# Mutations in a nanobody modelled against Liberibacter lysozyme

The surface that this nanobody (VHH) covers on Liberibacter lysozyme is mostly helical. It is formed by two stretches that lie apart in sequence, each mixing hydrophobic side chains with charged ones. All structures and effects on binding described here are computed predictions, and none has been measured in a laboratory.

Target sequence, possibly a single domain of the protein: MKFLTQVFKVSPSLIDAGENRISAIGDFVFNLGIARYRGSTLRKRVDVGDWKSASDECKKWCSAGQEKLRGLVLRRKVEADLLLKD

Starting nanobody: QVQLQESGGGLVQAGGSLRLSCAASGITISTNYAAWYRQTPGKQRERIAIISNRGDIFYVDSVKGRFTISRDDAKNTMYLQMNSLIPEDTAVYYCNLIRYPYGTRTDFWGRGTQVTVSS

Residues are numbered sequentially along each chain, not by an antibody scheme. Target residues are labelled as such, and all others belong to the binder.

In the starting model, Y33 of CDR1 and Y100 and R105 of CDR3 meet the stretch from target P12 to D16. I50, D56 and F58 of CDR2, with framework R47, meet the stretch from target R43 to D50. R54 of CDR2 reaches both target V10 and target D47. Each variant is made from the running best, initially this design, and compared with it.

## R54Y

R54 forms a salt bridge with target D47 and a hydrogen bond to the backbone of target V10, while lying near the like charge of target R43. The predicted call on R54Y is far worse binding.

The variant has no reliable placement on the target. Tyrosine cannot form the salt bridge, a loss that probably outweighs any relief from repulsion.

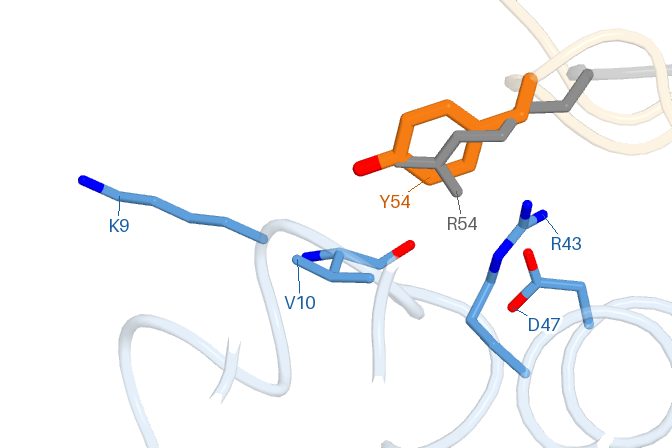
R54Y beside target K9, V10, R43 and D47, with the old side chain in gray, the new one in orange and target residues in blue. These views use one predicted model apiece and draw its polar contacts as dashes; the description keeps to bonds found in a majority of the models.

## I50S and F58L

I50 and F58 both rest against target V48, and F58 also touches target D50. After I50S and F58L, predicted binding deteriorates sharply.

The new contacts cannot be assigned with confidence. Both side chains shrink, which plausibly uncovers the hydrophobic valine, but their separate effects are unknown.

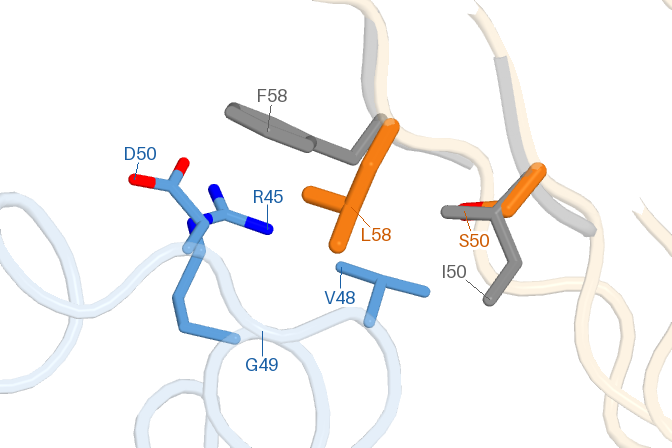
I50S and F58L, overlaid on the earlier pose, with target R45, V48, G49 and D50.

## I57L, F58K and G103F

I57 grazes target V48, F58 lies against target V48 and D50, and G103 in CDR3 just reaches target I15. Given I57L, F58K and G103F, modelled binding drops steeply.

No dependable complex emerges. Exchanging an aromatic ring for a charged chain beside a valine is a reasonable suspect, although either of the other mutations could contribute.

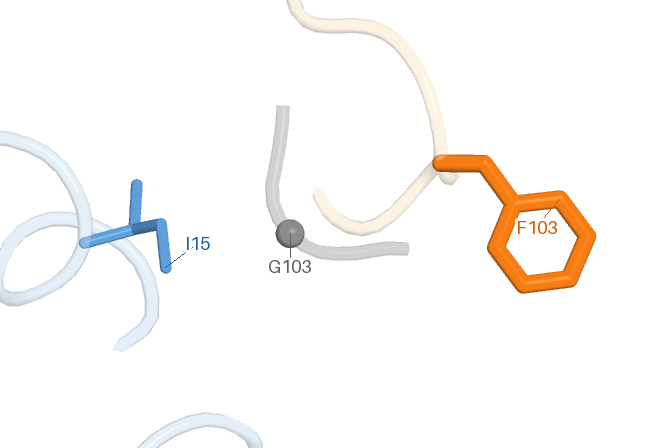
G103F, overlaid on the earlier pose, with target I15.

## Y33A and F58L

Y33 leans on target S13, and F58 covers target V48 and D50. If the binder acquires Y33A and F58L, the complex is expected to be much less stable.

Its geometry becomes uncertain, perhaps because aromatic packing is removed from both target stretches at once. Although F58L recurs here, it again has a companion and cannot be blamed alone.

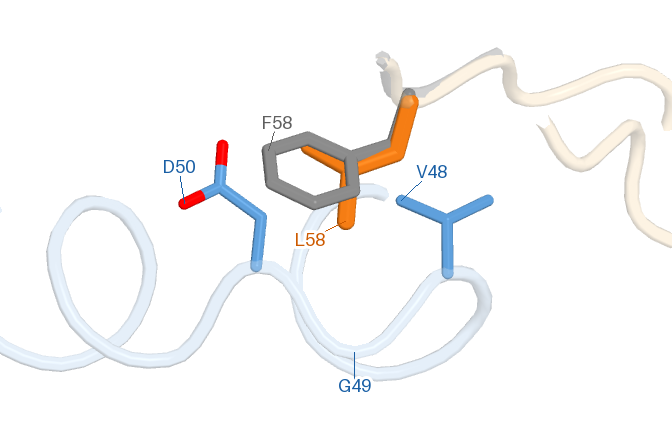
F58L, overlaid on the earlier pose, with target V48, G49 and D50.

## R54D

This mutation reverses the charge of the arginine that pairs with target D47 and bonds to the backbone of target V10. In short, R54D is predicted to bind far worse.

The model finds no convincing arrangement. Aspartate might seem to suit nearby target R43, but it is probably too short to replace the arginine's contacts and may repel target D47.

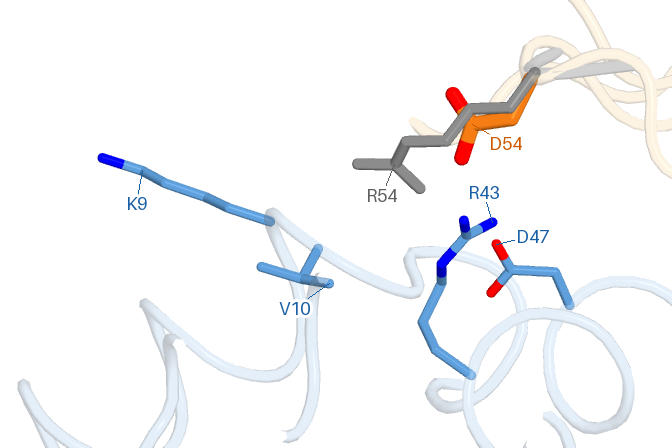
R54D, overlaid on the earlier pose, with target K9, V10, R43 and D47.

## Y33K, Y100W and G103K

Y33 contacts target S13, Y100 lies across target P12, S13 and I15, and G103 skims target I15. For Y33K, Y100W and G103K together, the computed verdict is much weaker binding.

No trustworthy contacts can be read. The lysines bring charge toward uncharged residues, and tryptophan may be too bulky for the tyrosine's site. Any of these could be responsible.

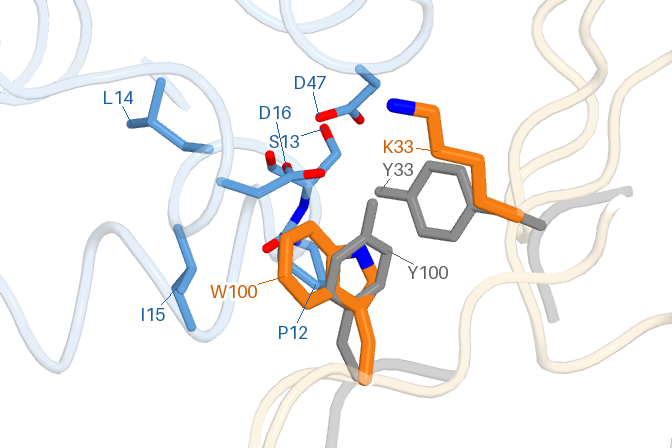
Y100W and Y33K with target P12, S13, L14, I15, D16 and D47.

## G103L

The running best is still the starting design, in which G103 has no side chain and only marginal contact with target I15. Predicted binding improves after G103L.

The leucine settles against target F8, and the gain probably comes from burying hydrophobic surface that glycine leaves exposed. G103L is carried forward in the new running best.

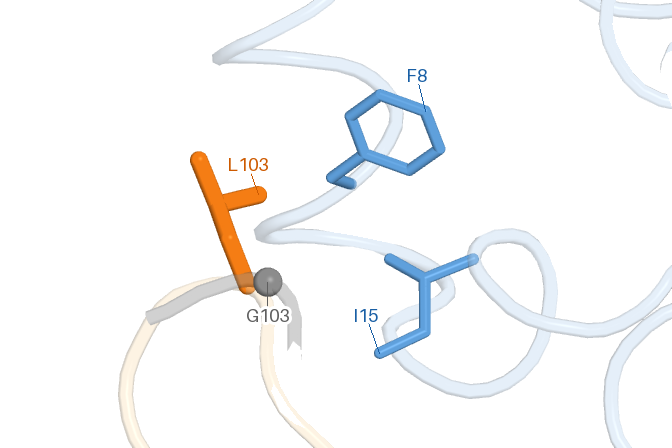
G103L with target F8 and I15.

## R54W

In the running best, R54 keeps its bonds to target V10 and D47 and also lies against target R43. With R54W, computed binding falls a long way.

The binder is no longer placed reliably. Tryptophan, tyrosine and aspartate all fare poorly here, suggesting that the site depends on arginine's combination of reach, positive charge and hydrogen bond donors.

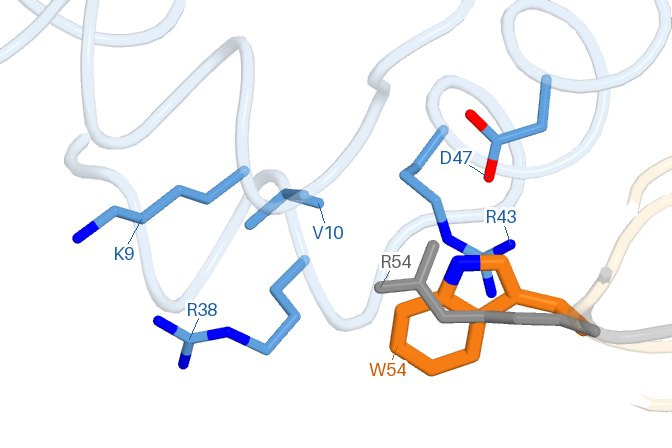
R54W with target K9, V10, R38, R43 and D47.

## Y100D

Y100 covers target P12, S13 and I15, and at this stage also forms a hydrogen bond with target D16. Should the binder take on Y100D, the complex is predicted to be far less stable.

The resulting interface is poorly defined. Aspartate likely gives up the ring's broad packing while bringing a negative charge close to target D16.

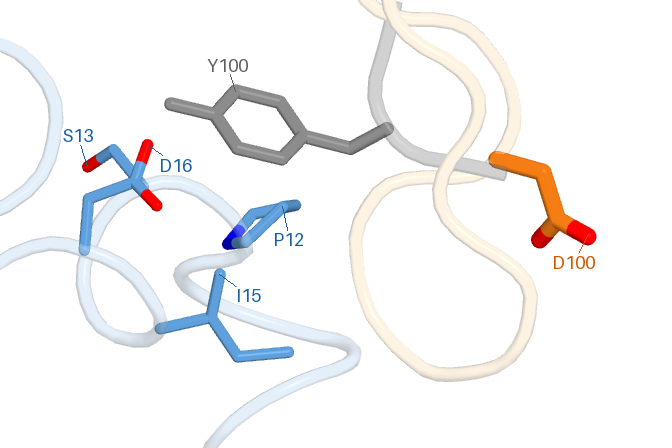
Y100D with target P12, S13, I15 and D16.

## R105G

R105 rests against target D16 and forms a salt bridge with it. Put briefly, the prediction for R105G is much worse binding.

No clear binding mode remains. Glycine removes the charge pair and may also loosen CDR3, and this variant does not distinguish the two effects.

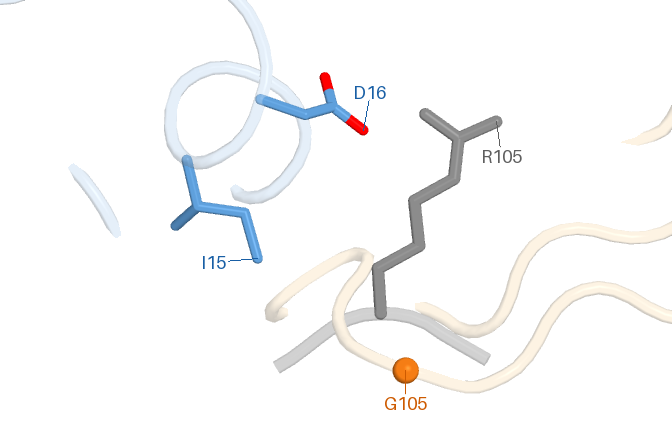
R105G, overlaid on the earlier pose, with target I15 and D16.

## A34L, I57T and P101A

Neither A34 in CDR1 nor P101 in CDR3 touches the target consistently, and I57 only brushes target V48. The predicted call on A34L, I57T and P101A is better binding.

The new residues are as peripheral as the old ones. Elsewhere, Y33 gains contact with target D47 and F58 with target G49, while R47 loses its hydrogen bond to the backbone of target V48. The loops may be seated differently, but the mutated residues' own contacts do not explain the gain, and no single mutation can be credited. All three join G103L in the running best.

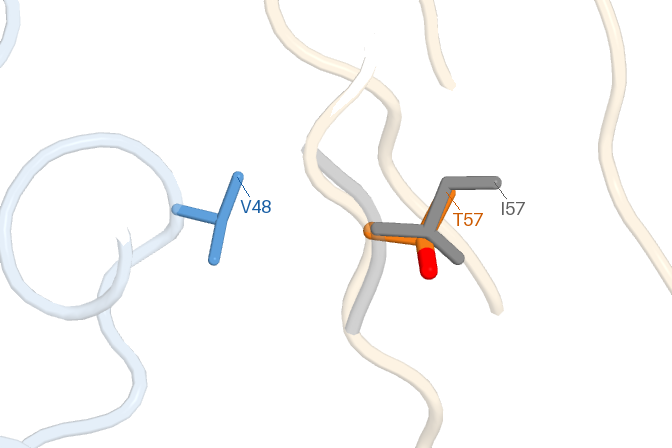
I57T with target V48.

## S52A and F58Y

S52 in CDR2 lightly touches target D47 and V48, while F58 now spans target V48, G49 and D50. After S52A and F58Y, modelled binding deteriorates, though less severely than in the earlier losses.

A52 sits against target D47, and Y58 keeps target V48 and D50 but not G49. Packing of Y33 against target D47 and of R54 against target R43 is also lost. Removing one hydroxyl and adding another may shift the fit, and neither mutation is kept.

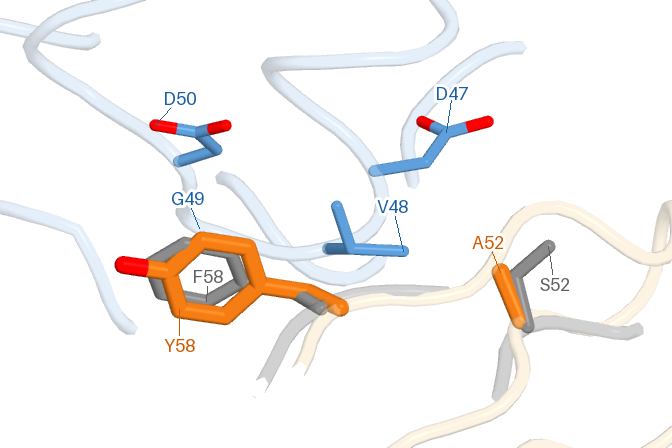
S52A and F58Y with target D47, V48, G49 and D50.

## F58P, Y100I and L103F

F58 covers target V48 to D50, Y100 engages target P12, S13, I15 and D16, and L103 meets target F8. Given F58P, Y100I and L103F, predicted binding drops heavily.

The model cannot position this variant with confidence. Several packing sites change together and proline may distort the backbone, so the result says little about phenylalanine at binder position 103 by itself.

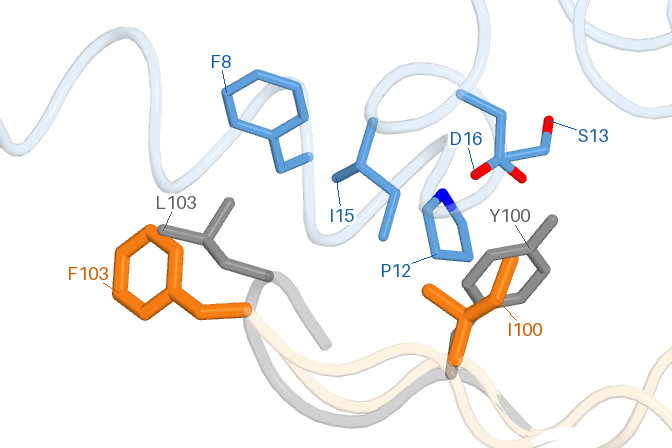
Y100I and L103F, overlaid on the earlier pose, with target F8, P12, S13, I15 and D16.

## R105N

Here a shorter, neutral amide replaces the arginine paired with target D16. Assuming the binder acquires R105N, the modelled complex is much less stable.

Its contacts are too uncertain to describe. Asparagine lacks glycine's unusual flexibility yet also fares badly, which points to lost charge and reach as the shared cause.

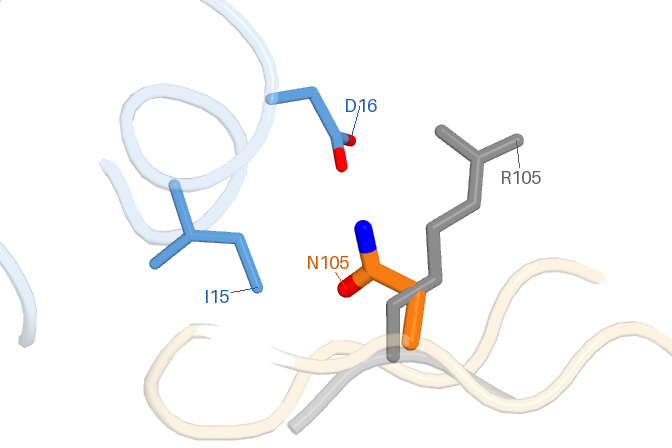
R105N, overlaid on the earlier pose, with target I15 and D16.

## D56G, Y100F and Y102Q

D56 forms a salt bridge with target R43 and touches target K44, near the like charge of target D47. Y100 lies on target P12, S13 and I15 and bonds to target D16, while Y102 in CDR3 grazes target T5. The short prediction for D56G, Y100F and Y102Q is far weaker binding.

No credible docking results. Loss of the salt bridge is a plausible cause, but it cannot be separated from the changes to the two tyrosines.

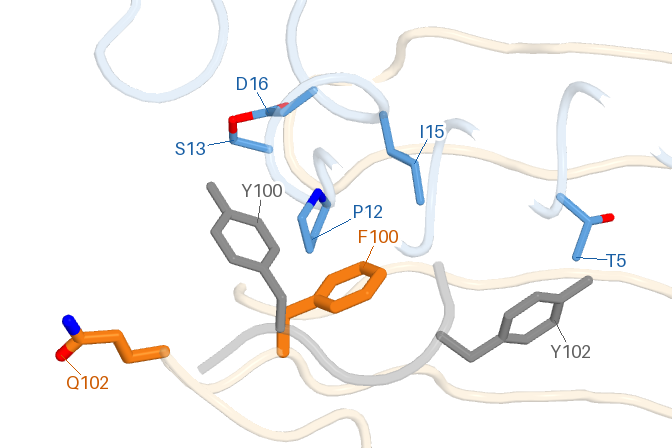
Y100F and Y102Q with target T5, P12, S13, I15 and D16.

## S52N and Y102N

S52 makes only glancing contact with target D47 and V48, as Y102 does with target T5. For S52N and Y102N, the computed verdict is better binding.

N52 forms a hydrogen bond with target D47 and fits against target V48, whereas N102 has no lasting contact. The longer polar side chain at binder position 52 offers the more direct explanation, although neither mutation is tested alone. Both enter the running best.

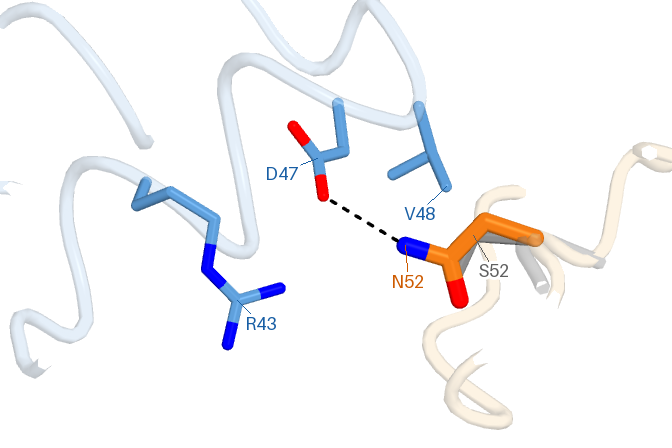
S52N with target R43, D47 and V48.

## Y33F, F58S and Y100W

Y33 now contacts target P12, S13 and D47, F58 covers target V48 to D50, and Y100 lies on target P12, S13 and I15. After Y33F, F58S and Y100W, predicted binding deteriorates greatly.

The bound arrangement is unreliable. Serine probably cannot replace the phenyl ring over target V48, and the lost hydroxyl of Y33 or the larger ring of W100 may add to the cost. None of these mutations is kept.

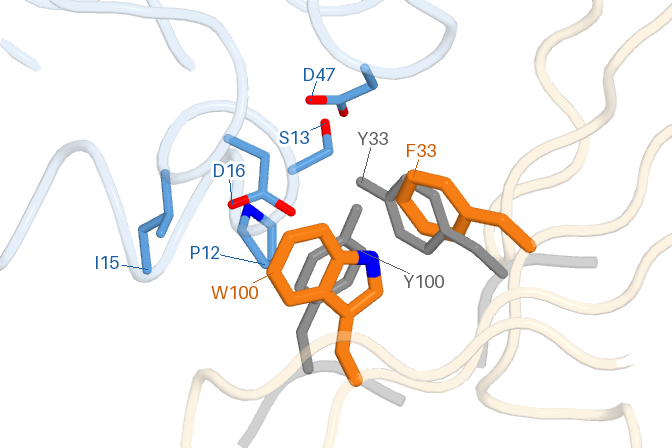
Y33F and Y100W with target P12, S13, I15, D16 and D47.

## The design with A34L, S52N, I57T, P101A, Y102N and G103L

The best design overall carries these six mutations. It is predicted to bind far better than the starting nanobody, and its interface is modelled with confidence.

Final sequence: QVQLQESGGGLVQAGGSLRLSCAASGITISTNYLAWYRQTPGKQRERIAIINNRGDTFYVDSVKGRFTISRDDAKNTMYLQMNSLIPEDTAVYYCNLIRYANLTRTDFWGRGTQVTVSS

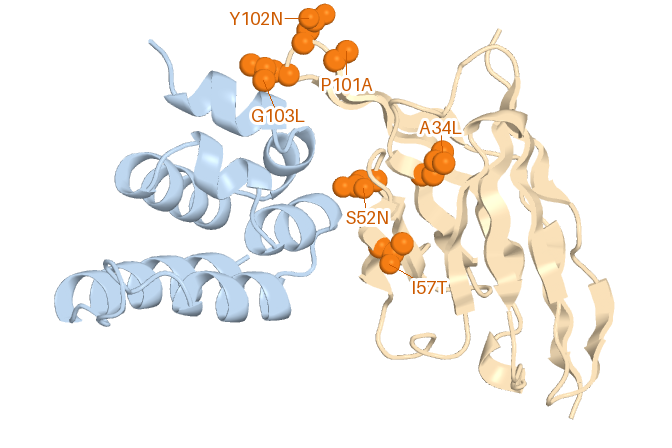
The whole final complex, with the target in pale blue, the binder in pale orange and side chains that differ from the start as orange spheres.

## What this target wants from a binder

The predictions favor long, positive side chains opposite two of the target's aspartates: R54 for target D47 and R105 for target D16. They also favor tyrosine at binder position 100, across target P12, S13 and I15, and a hydrophobic leucine at 103 to reach target F8. These preferences are the best supported, because each rests on a mutation made alone.

The others are inferred from contacts and combined mutations. Around target V48, the models favor nonpolar cover from I50 and F58, with N52 offering a hydrogen bond to target D47. The aromatic Y33 spans both target stretches, and the acidic D56 complements target R43. Peripheral binder positions 34, 57, 101 and 102 appear to leave room for change.

The predictions argue against replacing either arginine with a neutral side chain and against placing aspartate at binder position 54 or 100. Every variant that alters Y33, F58 or Y100 is also predicted to bind worse, although most carry other mutations too. The favored approach is to preserve these charged and aromatic residues and to vary positions that make little or no contact with the target.